User: I have a 63-residue minibinder against a WG repeat-containing protein from Prevotella sp. tf2-5.
Target: MCNMKEEQDLIPYSDDNSKMGYKNLQGQIVIPAQWNMVYNFHEGLAMVQNWQYGFIDKTGKVVIPLEWDNCESFSEGLAVVERDGKCGYVNKSGELVIPLVWNYAHPFYKGRAIVFDDKQRYIDKEGNVIWTRERTAPQMIKISDTCEMDINDMVIIEDLNELGDVVDSEEFFKAIDDILEGNGKKGTSDK
Starting binder: NSDYFKGVKNMKEYVEAMIEFLQKMLSMLEQDKGKGNEKLKQFLISIIKKKIEFLQKKLARMQ
How does it sit?

Model: Every structure and binding change here is computed, not measured. The binder uses two helices and their loops. In the first helix, M11 and Y14 rest on the target's Y104, while M25 and L29 cover its M149. In the second, L40 and F43 meet the target's I179, and R61 pairs with its E72.

User: Binder L22, in the first helix, touches target L160, and loop residue D32 hydrogen-bonds to target S144 and T146. Is the target predicted to be bound less tightly after L22F and D32E?

Model: No, about equally tightly, so the starting design remains the parent sequence. F22 contacts target M154 instead. E32 keeps both hydrogen bonds but sits near the target's negative D145, so gains and costs may cancel.

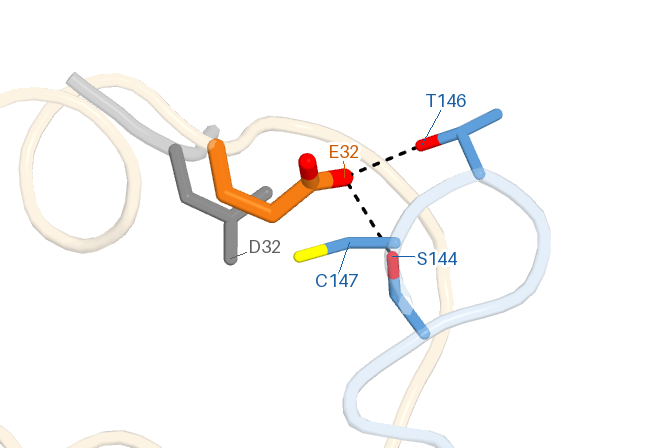
D32E beside target S144, T146 and C147, with the old side chain gray, the new one orange and target residues blue. Dashes in these pictures mark polar contacts in a single prediction; the text goes by what most predictions agree on, which may be fewer bonds.

User: F5, in the binder's opening loop, lies against target F116 and I156, and L29 against I143 and M149. Would ordering F5M with L29W give me a better predicted binder?

Model: No, a worse one. The model cannot place this variant reliably. Tryptophan may be too bulky there, but either mutation could be responsible.

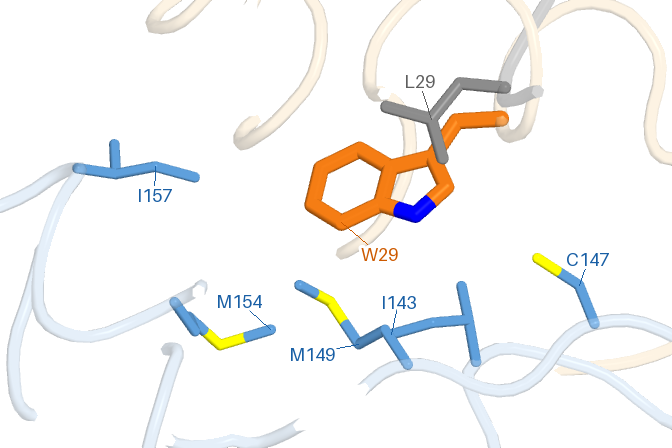
L29W with target I143, M149 and M154.

User: Is F5R alone, replacing that ring on target F116 and I156, expected to be affinity-enhancing or affinity-reducing?

Model: Expected to be enhancing, and it becomes the parent sequence. R5 still leans on F116 and adds a hydrogen bond to target Q120. Its long chain probably preserves the packing while reaching a polar partner.

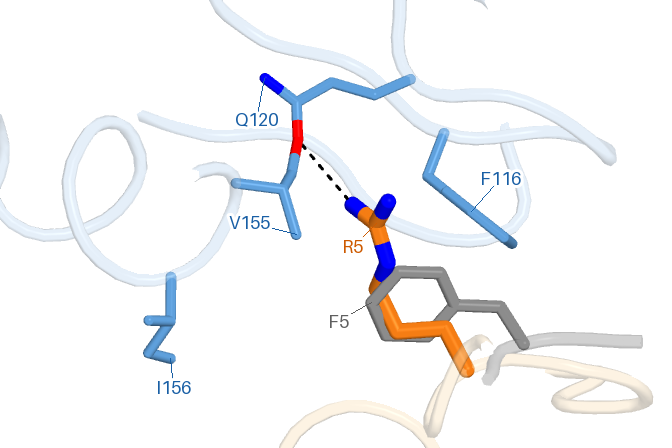
F5R with target F116, Q120 and I156.

User: I'm considering R5K with F43I. R5 contacts target F116 and Q120, while F43, in the second helix, now touches V167 and F172. Is predicted binding better or worse?

Model: Much worse, and no dependable binding arrangement emerges. Isoleucine may not fill the ring's space, or lysine may miss arginine's contacts.

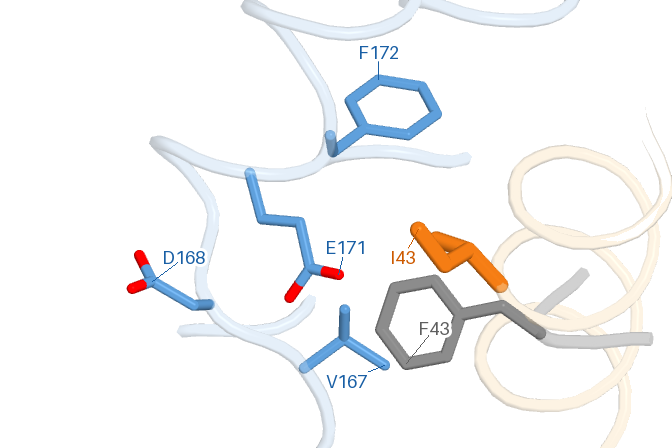
F43I with target V167, E171 and F172.

User: Would R5L with F54V change predicted binding? R5 has those same partners, and F54, in the second helix, now rests on target M1 and L163.

Model: Yes, it binds more strongly in the model, so both mutations carry forward. L5 nestles against target F116 and Q120, and V54 against E162 and L163. Binder Y14 now hydrogen-bonds to Q120, perhaps freeing position 5 to be nonpolar, though neither mutation can take sole credit.

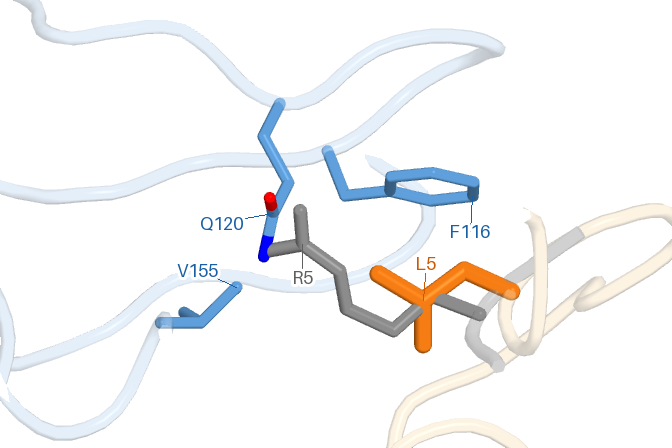
R5L with target F116, Q120 and V155.

User: R61, ending the second helix, touches target Y39, hydrogen-bonds to Y53 and the C71 backbone, and forms a salt bridge with E72. What happens to predicted affinity with R61E?

Model: It falls sharply. E61 has no lasting contact with the target, probably because E72 repels it and it cannot donate arginine's hydrogen bond.

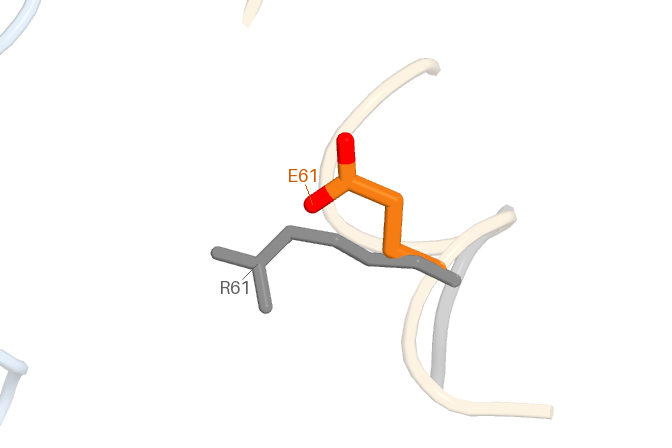
R61E, with the parent sequence overlaid on the variant's pose.

User: Binder loop residue Y4 grazes target Q120, D153 and V155, while Y14 lies on Y104 and F116 and bonds to Q120. Is modelled binding less tight after Y4L and Y14M?

Model: Yes, far less tight. L4 makes no consistent contact. M14 keeps the packing but loses the hydrogen bond, and binder L5 and V8 lose contacts nearby. The missing hydroxyl is a plausible cause, though Y4L may contribute.

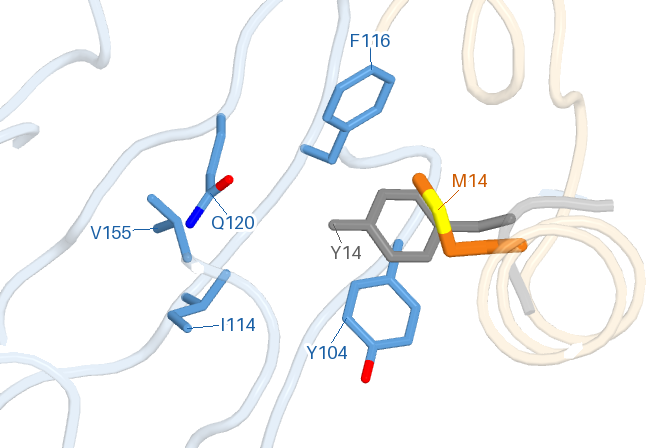
Y14M with target Y104, F116 and Q120.

User: L5 touches target F116 and Q120. M11 sits among E72, E82, C87 and Y104, its backbone bonding to E82 and N103. Would L5E with M11E give a better predicted binder?

Model: No, a much worse one, without a trustworthy pose. Putting a negative charge between two target glutamates is probably costly, but L5E also removes a nonpolar side chain.

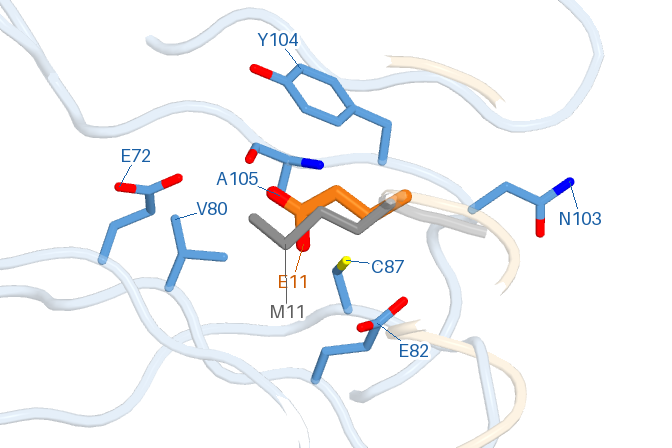
M11E among target E72, E82, C87 and Y104, with the variant overlaid on the parent sequence's pose.

User: Y14 bonds to target Q120, and R61 engages Y39, Y53, C71 and E72. Is Y14F with R61K expected to enhance or reduce affinity?

Model: Expected to reduce it greatly. F14 still lies on target Y104 and F116 but cannot bond to Q120. K61, although positive, loses both C71 and E72. Each swap removes polar contacts, so either may explain the drop.

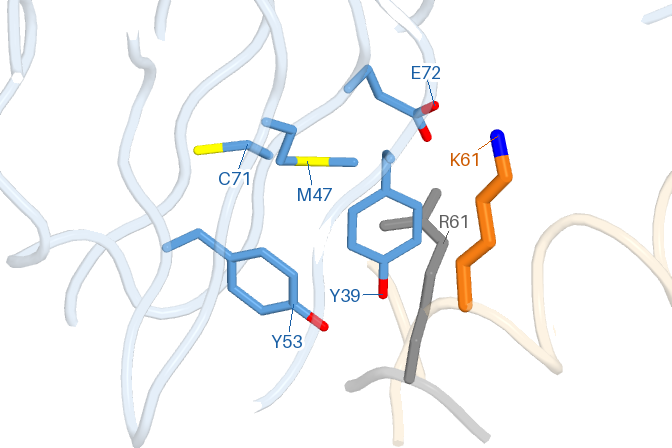
R61K with target Y39, C71 and E72.

User: Binder loop residue K9 brushes target G85 and N103. K51, in the second helix, now forms a salt bridge and hydrogen bond with D159. Is K9P with K51Y predicted to bind better or worse?

Model: Far worse. Y51 gives up D159 for target I157, L160, N161 and V166, while P9 only skims N103. Binder L5, V8 and N10 each lose a contact, so proline may distort that loop, though the lost charge could matter too.

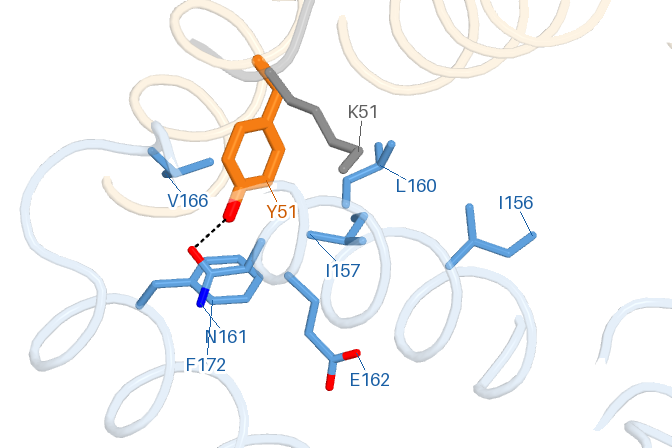
K51Y with target I157, L160, N161 and V166.

User: Would R61M, at the arginine touching target Y39, Y53, C71 and E72, change predicted binding?

Model: Yes, it binds more weakly in the model. M61 retains Y39 and its own backbone's bond to Y53 but loses C71 and E72. A long chain apparently cannot stand in for arginine's charged tip.

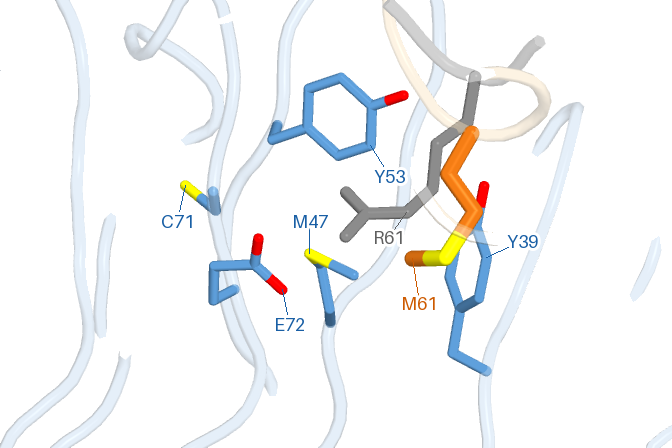
R61M with target Y39, Y53 and E72.

User: N1, at the binder's tip, touches target R135, and L29 rests on I143 and M149. What happens to predicted affinity with N1Y and L29A?

Model: It holds about steady, so the parent sequence stays. Y1 spreads over target R133, R135 and N152, and its backbone bonds to D150, while A29 hardly reaches M149. A gain may offset a loss, or neither position may matter much.

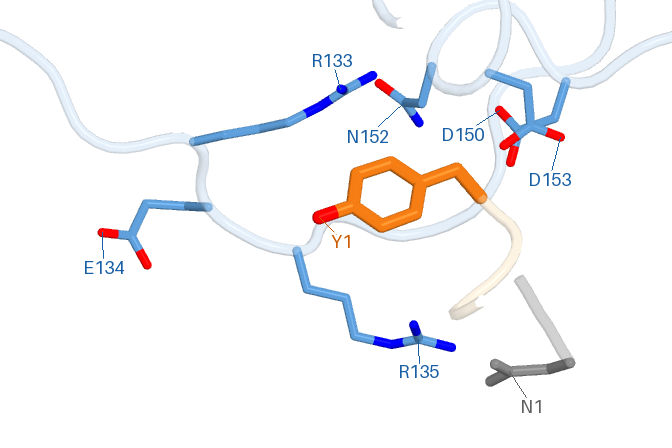
N1Y near target R133, R135 and N152, with the parent sequence overlaid on the variant's pose.

User: K51 pairs with target D159. Is the target predicted to be bound less tightly after K51R?

Model: No, about equally tightly, and lysine stays. R51 keeps the salt bridge and touches target I157, suggesting that either positive side chain serves.

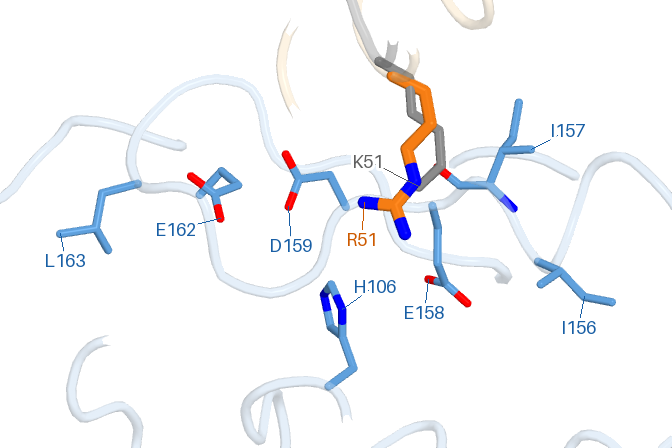
K51R with target I157 and D159.

User: F21, in the first helix, touches target D153, and L40, in the second, touches I143 and I179. Would ordering F21L with L40I give me a better predicted binder?

Model: Yes, a better one, and it becomes the parent sequence. L21 reaches target I156 as well as D153, and I40 shifts onto D178 and I179. The helices may settle more comfortably, but contacts are lost too, so the gain has no clear explanation.

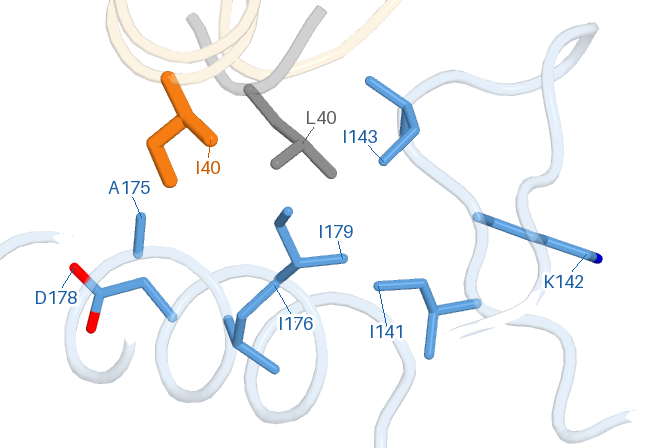
L40I with target I143, D178 and I179.

User: Y14 contacts target Y104, F116 and Q120, and L21 lies on D153 and I156. Is Y14H with L21R expected to enhance or reduce affinity?

Model: Expected to reduce it steeply, even though R21 gains a salt bridge with target D153. H14 loses the Q120 bond, like the other replacements there, and binder M25 and L44 leave target M154. Either change could outweigh the new charge pair.

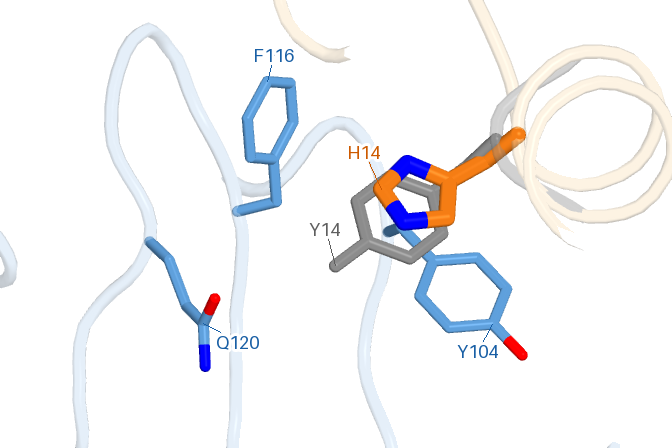
Y14H with target Y104, F116 and Q120.

User: R61 now touches target M47 as well as Y39, Y53, C71 and E72. If I order R61L, is predicted binding better or worse?

Model: Much worse. L61 keeps only Y39 and Y53. Like methionine, leucine offers no charge or side-chain hydrogen bond, which probably explains the drop.

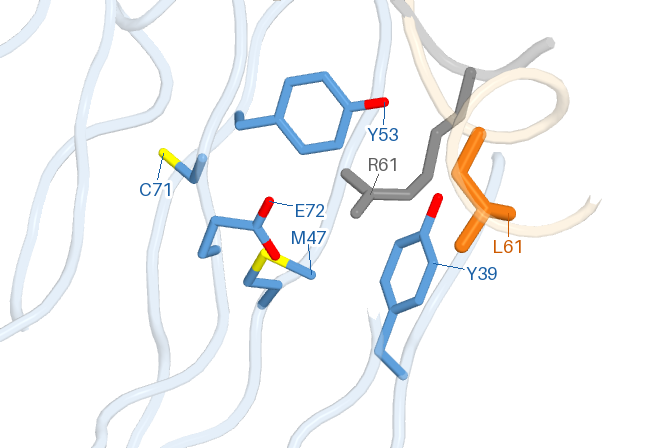
R61L with target Y39, M47 and E72.

User: Which design comes out best?

Model: The one carrying F5L, F21L, L40I and F54V. It has a confidently modelled interface and is predicted to bind far better than the start.
Final binder: NSDYLKGVKNMKEYVEAMIELLQKMLSMLEQDKGKGNEKIKQFLISIIKKKIEVLQKKLARMQ

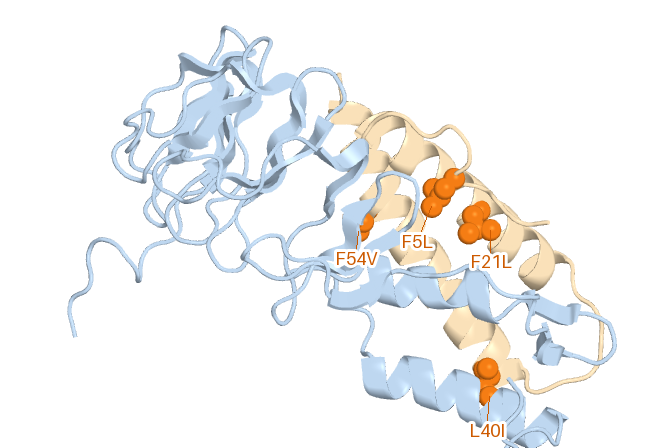
The final complex, with the target pale blue, the binder pale orange and side chains that differ from the start as orange spheres.

User: What does this target want from a binder?

Model: The predictions most clearly favor arginine at binder position 61, engaging target E72 and the C71 backbone. They also favor tyrosine at 14, lying on Y104 and F116 and bonding to Q120, and methionine at 11, although those positions only change alongside others.

Leucine or arginine at 5 suits the target's F116 and Q120, and lysine or arginine at 51 suits its acidic stretch from D159 to D165. Nonpolar side chains carry much of the rest, with L21, I40 and V54 favored in combination, M25 on target M149 and M154, and F43 on F172.

The predictions argue against replacing R61 or putting acids near target E72. More tentatively, they disfavor losing Y14's hydroxyl, proline at 9, tryptophan at 29 and isoleucine at 43. An added salt bridge or broader packing does not by itself ensure better predicted binding.